Q: The target is the ArnR1-like winged helix-turn-helix domain-containing protein from a Desulfurococcaceae archaeon: MVRGSPSTQAVAILEIAAKLGGVVSGEALYAELRKLSDISFGEFLRLLMVLELRGLVRVTTASESRFFIHLTERAIKILTTRELPEEE

The starting antibody Fv, with heavy (HC) and light (LC) chains each numbered sequentially, is: VH: EVQLVESGGGVVQPGRSLRLSCAASEFTDNVLAMHWVRQAPGKGLEWVALILFVKDEKYYADSVKGRFTISRDNSKNTLYLQMNSLRAEDTAVYYCARVEYDPERPIYAHQVWGQGTTVTVSS VL: EIVMTQSPAFMSATPGDKVNISCKASQDVNTLVNWYQQKPGEAAIFIIQEASLLQPGISPRFSGSGYGTDFTLTINNIESEDAAYYFCLQTSVFPRTFGGGTKVEIK

The predicted pose of the binder on its target:
């Protein structure tokens, strides 16, 4: 079982989002993350907020039951150069 | 508006190689991925290969893995498909497709497809 | 590899009909199914993102639904311009895989 610290889980969120196309629903992203991590939905949302505050994702509500995550240009650049944001 | 133009198709014998190109009419910063999709005569669509612009990660259909290589050249705004050890079953129209997010409506991932280039592999 | 099974392979419809096209995945793909329209001699057009999100510029007569393994593309009040092949694509895992397609003809 590969379960990680918050920084490892944050990286997994970004990499899974990229693999799913860079724009993906929160439900689909969380389901994929759960295959690799025992993270709760509340922890997932907290990490998304951290990633959004760092300018790495944008979280947009589509309806009452759906929200979407898209990788920002900054996240694409960071992941492409194989550099990851430092943990605070 | 981005337009995609494929080239490099032709008629070749089995075992030979071809390199397909896909040129985009303009560069944008919102590209997420590009991929190749093929369609054999009278058949449905088959996904062939994809390159994620994140880390340039590459993925292939099992039918082409080890024989085809997807790549891109940022300076030329061009996607490539190097096709080696071609077989008769590779005969198809090859489409390139470009996935971009919509910065105005970020829940959408738009896709633009080219008109295709034909590859025929026959003796 | 995930197998996407589309049905029917062919249908004939009358203008004004409601048409349903089914796509079944061999394993759970969550909402990660896209739909495409392809008219003869043309490249495909992306119409539905992630099961149910209608692309901008596509007629609101099109809708999609589904989750897990069962997905449906619906065309309400079908028109002659809707005659085309329709394909689903799962994007949950690599390799991505298309359904076999559904040819829709209009009488």
């Amino acid at each position: 079982m590969v379960r990680g610290s918050p920084s490892t889980q944050a990286v997994a969120i970004l990499e899974i989002a990229a693999k799913l196309g860079g724009v993906v629903s929160g439900e689909a992203l969380y389901a994929e993350l759960r295959k690799l991590s025992d993270i709760s939905f509340g922890e997932f949302l907290r990490l998304l907020m951290v990633l959004e505050l760092r300018g790495l994702v944008r979280v947009t509500t589509a309806s009452e039951s759906r929200f979407f995550i898209h990788l920002t240009e900054r996240a694409i650049k960071i992941l492409t150069t194989r550099e990851l944001p430092e943990e605070e | 508006e981005v337009q995609l133009v494929e080239s490099g198709g032709g008629v070749v014998q089995p075992g030979r190689s071809l390199r397909l190109s896909c040129a985009a009419s303009e560069f944008t910063d919102n590209v997420l991925a590009m991929h190749w999709v093929r369609q054999a005569p009278g058949k449905g669509l088959e996904w062939v290969a994809l390159i994620l612009f994140v880390k340039d990660e590459k993925y292939y259909a099992d039918s082409v893995k080890g024989r085809f290589t997807i790549s891109r050249d940022n300076s030329k705004n061009t996607l490539y498909l190097q096709m080696n050890s071609l077989r008769a079953e590779d005969t198809a129209v090859y489409y390139c497709a470009r996935v971009e997010y919509d910065p105005e409506r970020p829940i959408y991932a738009h896709q633009v497809w080219g008109q295709g280039t034909t590859v025929t592999v026959s003796s | 590899e995930i197998v996407m099974t589309q049905s029917p392979a062919f249908m004939s419809a009358t203008p004004g009909d409601k048409v349903n096209i089914s796509c079944k995945a061999s394993q759970d793909v969550n909402t990660l199914v896209n739909w495409y329209q392809q008219k003869p001699g043309e490249a495909a057009i992306f119409i539905i993102q992630e099961a149910s999100l209608l692309q901008p510029g596509i007629s609101p007569r099109f809708s999609g639904s589904g989750y897990g393994t069962d997905f449906t593309l619906t065309i309400n009040n079908i028109e002659s311009e809707d005659a085309a092949y329709y394909f689903c694509l799962q994007t949950s895992v690599f390799p991505r895989t298309f359904g076999g397609g559904t040819k829709v003809e209009i009488k």

A: All structures and binding effects here are predicted from computed models, not measured.

Q: Would HC Y101I + E104D hurt binding?

A: No, it should help, and this becomes the baseline. In CDR-H3, Y101 rests on target H70 alone, while I101 also reaches T72, E73 and I76. Position 104 makes no steady contact either way. The compact, branched isoleucine may fit this patch better, though neither mutation is tested alone.

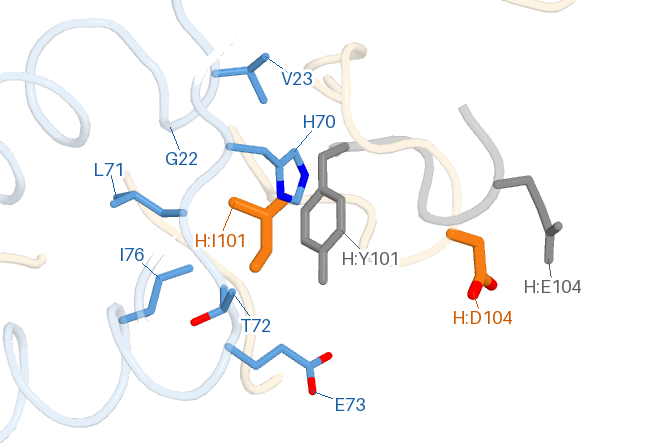
HC Y101I + E104D near target H70, T72, E73 and I76, with old side chains gray, new ones orange and target residues blue. Dashes in these pictures mark polar contacts in a single prediction; some don't hold up in repeat predictions, and the text doesn't count them.

Q: Does HC K55R + Y108F with LC L53S + R96W weaken the interaction?

A: Yes, sharply in the prediction, leaving no reliable pose. In the baseline, LC L53 lies against target F68 and LC R96 hydrogen-bonds to the target K19 backbone. Serine offers less hydrophobic surface and tryptophan lacks arginine's reach and charge, so either could contribute.

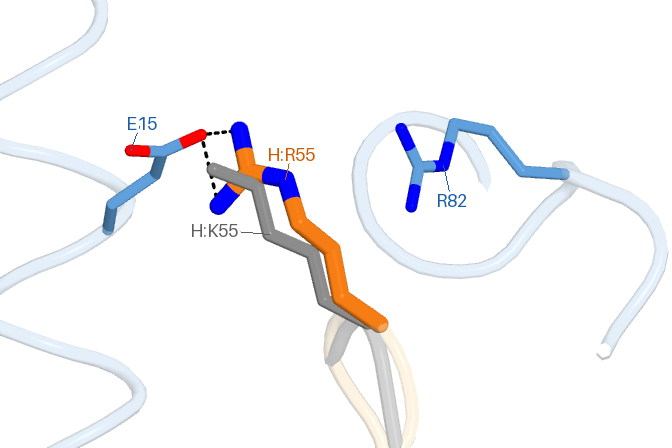
HC K55R with target E15 and R82.

Q: Does HC F53Q + I101V + Y108A with LC S92Y bind better or worse than the baseline?

A: Much worse, by prediction, with no dependable placement. Valine may be too short for the target patch HC I101 covers. The other three positions only graze the target, so contacts say little about them.

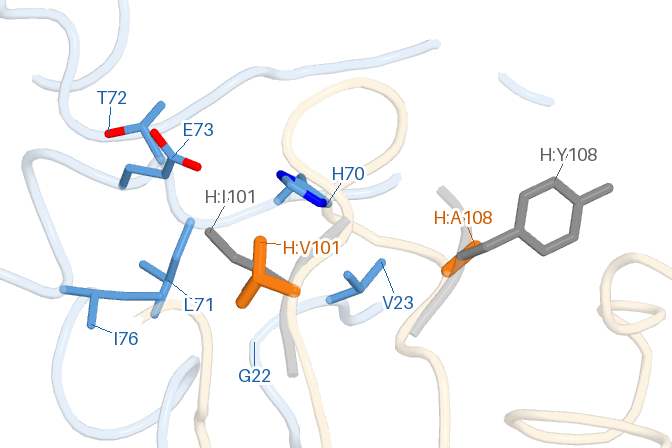
HC I101V + Y108A laid onto the baseline pose, near target V23, H70 and I76.

Q: Would HC R105P with LC E50K hurt?

A: Yes, it's predicted to hurt badly, and the pose becomes uncertain. LC E50, in CDR-L2, hydrogen-bonds to target S25 and forms a salt bridge with R66. Lysine would put like charges together, while proline could distort CDR-H3.

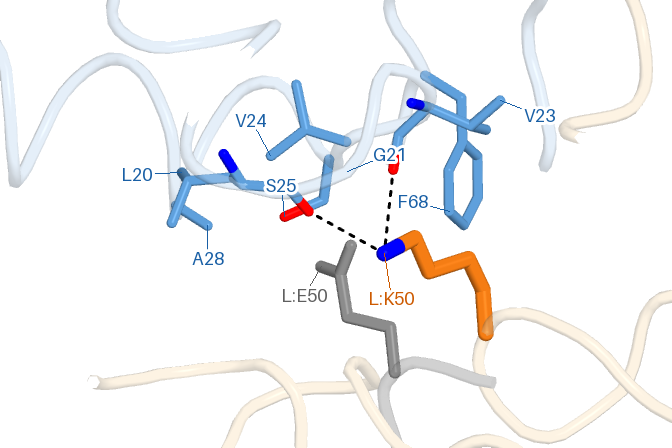
LC E50K near target V23, S25 and F68.

Q: Does HC D29N + N30P + L52I + Y59N weaken the interaction?

A: Yes, predicted binding falls steeply. P30 gains packing against target E73 and I76, and I52 still meets K19. However, HC I101 loses target T72 and E73, and HC L32 loses A18. Proline may reshape CDR-H1 and disturb its neighbours.

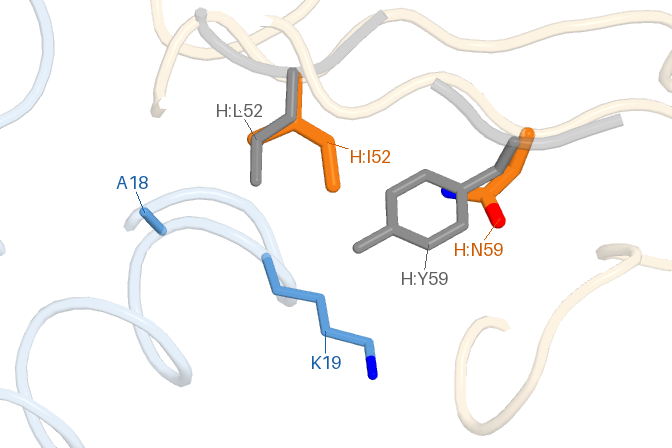
HC L52I + Y59N beside target A18 and K19.

Q: Is HC F53L + K55N + P103T with LC Q55L better or worse?

A: Better; predicted binding improves, and these mutations join the baseline. HC P103 only brushes the target, whereas T103 packs against H70 and T72 and makes a backbone hydrogen bond with R58. HC K55's salt bridge to target E15 disappears, but HC E57 gains one to K19. The other new residues make no steady contact. Threonine plausibly seats CDR-H3 better, though its share isn't isolated.

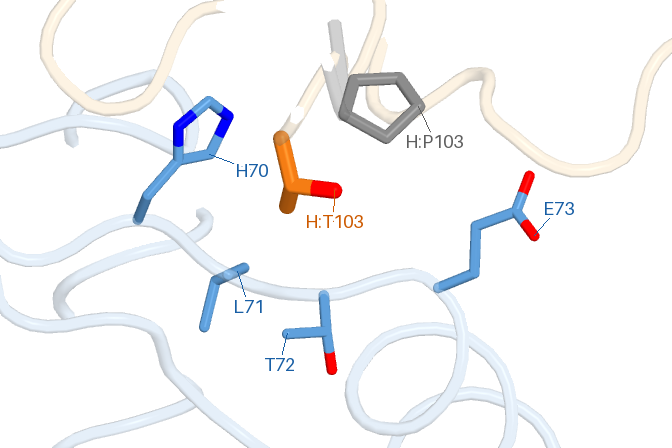
HC P103T near target H70, T72 and E73.

Q: Would HC I101R with LC N30L + E50A + S92R hurt?

A: Yes, severely in the model, with no trustworthy pose. Alanine cannot supply LC E50's bonds to target S25 and R66. Arginine also puts a long, charged side chain where HC I101 nestles among target G22, H70, L71, T72 and I76.

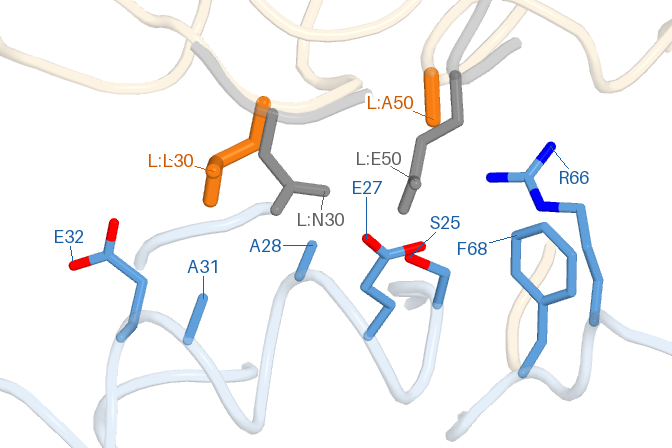
LC E50A + N30L laid onto the baseline pose, near target S25, A28 and R66.

Q: Does HC N30H + I101N weaken the interaction?

A: Yes, the modelled interaction weakens despite new hydrogen bonds. H30 bonds to target E73, and N101 to H70 and the L71 backbone. But position 101 keeps only I76 as a packing partner, and HC E57 loses its salt bridge. Polar bonds apparently don't repay those losses.

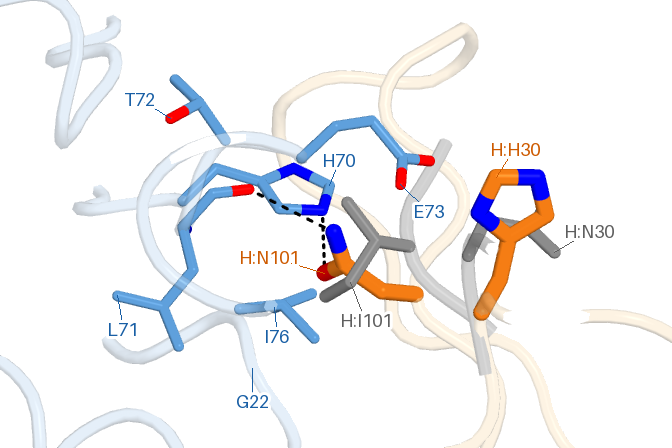
HC I101N + N30H near target H70, L71 and E73.

Q: Does HC L52E with LC E50W bind better or worse?

A: Far worse, as computed, with no convincing pose. Glutamate might pair with target K19, but replaces a leucine packed against it. Tryptophan puts a bulky, neutral ring where LC E50 engages target S25 and R66.

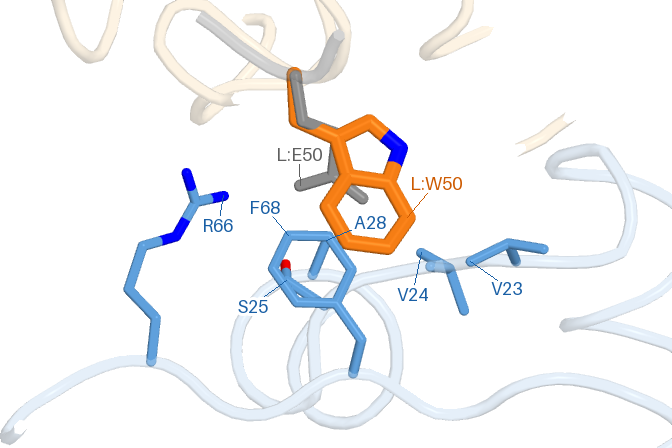
LC E50W laid onto the baseline pose, near target S25 and R66.

Q: Would HC V31W + P106Q with LC N30L + S52W hurt?

A: Yes, a large loss is expected, and the pose shifts. HC P106 packs against target R58 and T60, with a backbone hydrogen bond to H70; glutamine merely skims L71, T72 and E73. LC W52 trades serine's hydrogen bond to target R66 for packing on R66 and F68. Proline's rigidity may be holding CDR-H3 in place.

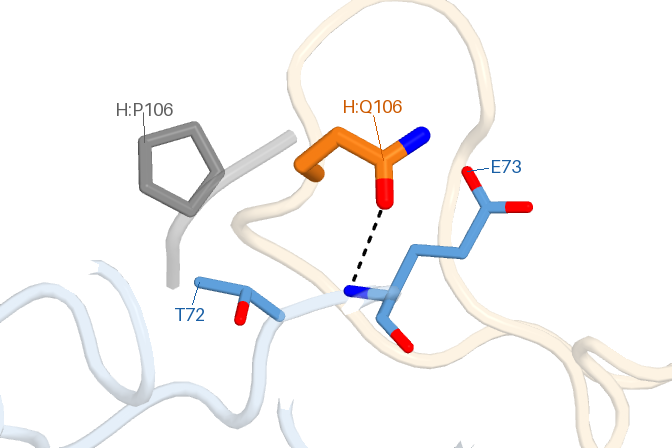
HC P106Q near target T72 and E73, with the baseline binder laid onto the new pose.

Q: Does HC P106S with LC Q49E weaken the interaction?

A: Yes, greatly, and the model docks it differently. HC S106 has no lasting contact. LC framework residue Q49 only grazes target V23 and F68, while E49 hydrogen-bonds along S63, E64 and S65. Those bonds belong to the altered pose and don't appear to compensate.

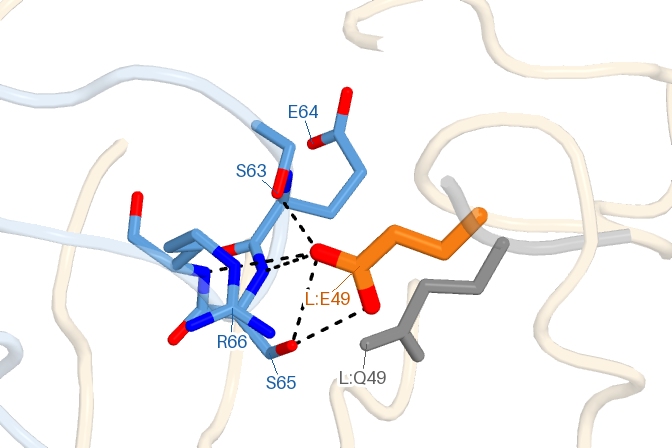
LC Q49E near target S63, E64 and S65, with the baseline binder laid onto the new pose.

Q: Is HC N30R + I101A + P106N with LC E50T better or worse?

A: Predicted binding drops heavily. HC A101 retains only target I76, HC N106 loses steady contact, and LC T50 touches V23 instead of bonding to S25 and R66. HC R30 still packs against target E73 but forms no salt bridge. Several anchors seem to loosen together.

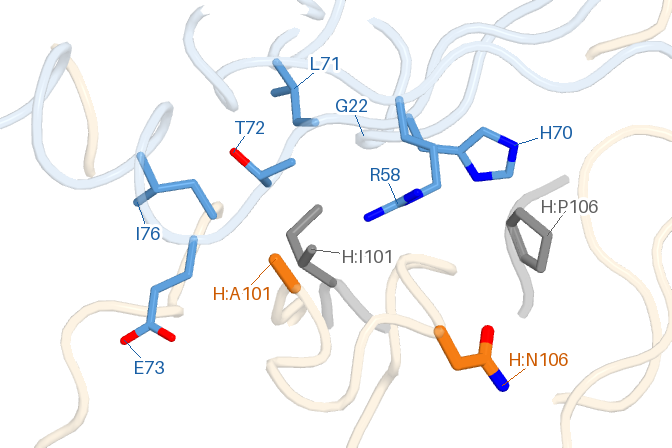
HC I101A + P106N near target R58, H70 and I76.

Q: Would HC V54I + R105K + P106T + Y108N hurt?

A: Yes, it should hurt considerably. In CDR-H2, V54 contacts target I76 and L79; isoleucine swaps I76 for E15 and A18. Positions 105 and 108 stay peripheral. T106 loses proline's contacts and HC E57 its salt bridge, either of which may matter.

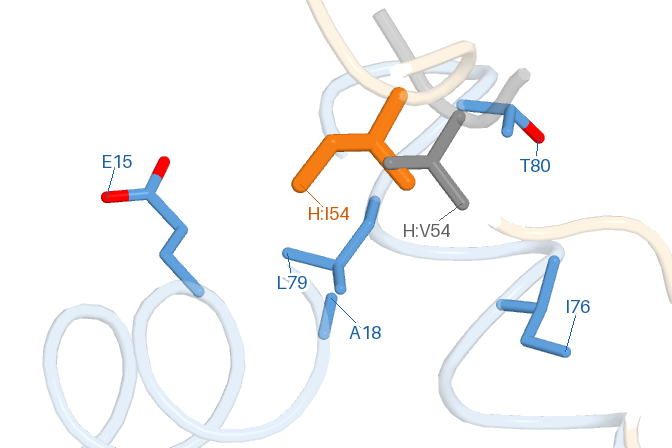
HC V54I near target E15, A18, I76 and L79.

Q: Does HC N30S + L52H + P106R with LC N30D weaken the interaction?

A: Yes, the prediction is far weaker and gives no reliable pose. Arginine replaces HC P106 beside positively charged target R58, which could repel it. Histidine may also pack against target K19 less well than HC L52.

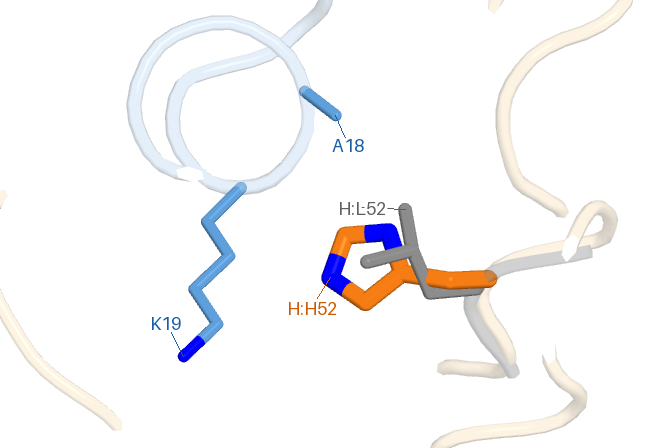
HC L52H laid onto the baseline pose, beside target A18 and K19.

Q: Does HC V54G + I107V with LC S92N + R96I bind better or worse?

A: Much worse in the model, which can't place it confidently. Glycine removes the side chain covering target I76 and L79, and valine shortens the one against T60 and F68. LC I96 also lacks arginine's hydrogen-bond donors for the target K19 backbone.

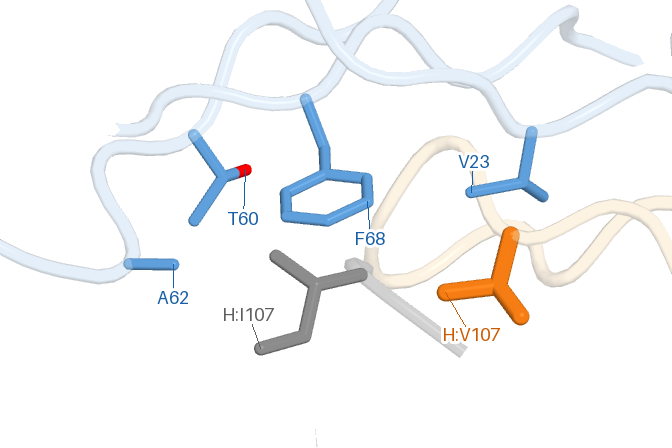
HC I107V laid onto the baseline pose, near target T60 and F68.

Q: Would HC V31I + P106T + A109Q with LC L53P hurt?

A: Yes, it's predicted to hurt. HC Q109 gains target G21 and LC P53 keeps F68, but HC T106 only brushes R58 and H70. HC T103 also leaves target H70, suggesting a less snug CDR-H3.

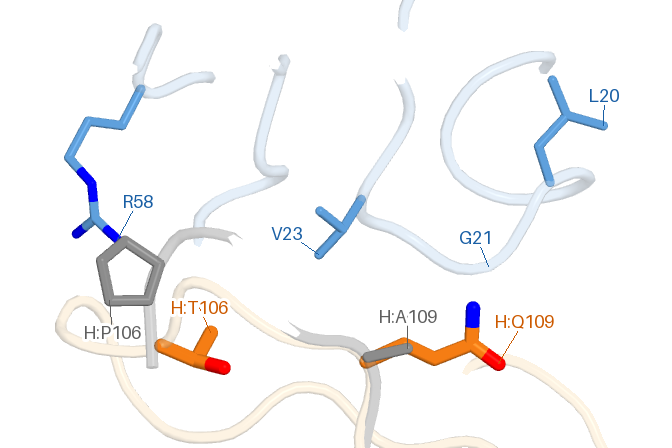
HC P106T + A109Q near target G21 and R58, with the baseline binder laid onto the new pose.

Q: Does HC D102Q + T103Q + I107V with LC R96L weaken the interaction?

A: Yes, markedly in the prediction, with the pose unresolved. Glutamine may not fit where HC T103 meets target R58, H70 and T72. HC V107 offers less packing surface, and LC L96 has no side-chain donor for target K19's backbone.

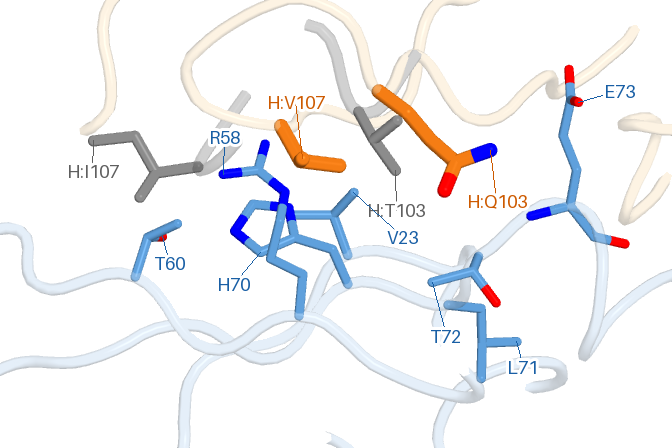
HC T103Q + I107V near target R58, T60, H70 and T72.

Q: Which design comes out best overall?

A: The one carrying HC F53L + K55N + Y101I + P103T + E104D with LC Q55L. It is predicted to bind far better than the start, with a confidently modelled interface: VH: EVQLVESGGGVVQPGRSLRLSCAASEFTDNVLAMHWVRQAPGKGLEWVALILLVNDEKYYADSVKGRFTISRDNSKNTLYLQMNSLRAEDTAVYYCARVEIDTDRPIYAHQVWGQGTTVTVSS VL: EIVMTQSPAFMSATPGDKVNISCKASQDVNTLVNWYQQKPGEAAIFIIQEASLLLPGISPRFSGSGYGTDFTLTINNIESEDAAYYFCLQTSVFPRTFGGGTKVEIK

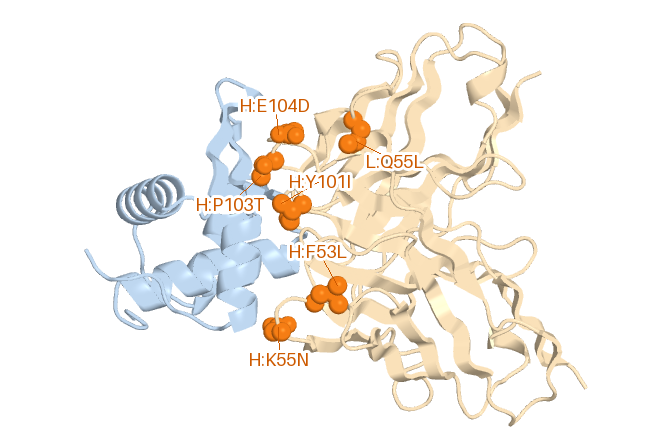
The final complex, with the target pale blue, the binder pale orange and side chains that differ from the start as orange spheres.

Q: What does this target want from a binder?

A: The predictions favor a closely packed CDR-H3: isoleucine at HC 101 against target G22, H70, L71, T72 and I76, threonine at 103, proline at 106 against R58 and T60, and isoleucine at 107 against T60 and F68. Hydrophobic HC L32, L52 and V54 cover target A18, K19, I76 and L79, and LC L53 covers F68.

They also favor polar anchors: acidic LC E50 for target S25 and R66, LC S52 for R66, LC Y67 for E27, and HC E57 and LC R96 for K19.

They disfavor shrinking HC I101 or making it polar, replacing HC P106 or LC R96, and removing LC E50's negative charge. Extra hydrogen bonds don't appear to make up for lost packing. Since the mutations always come in groups, each single-position preference remains an inference.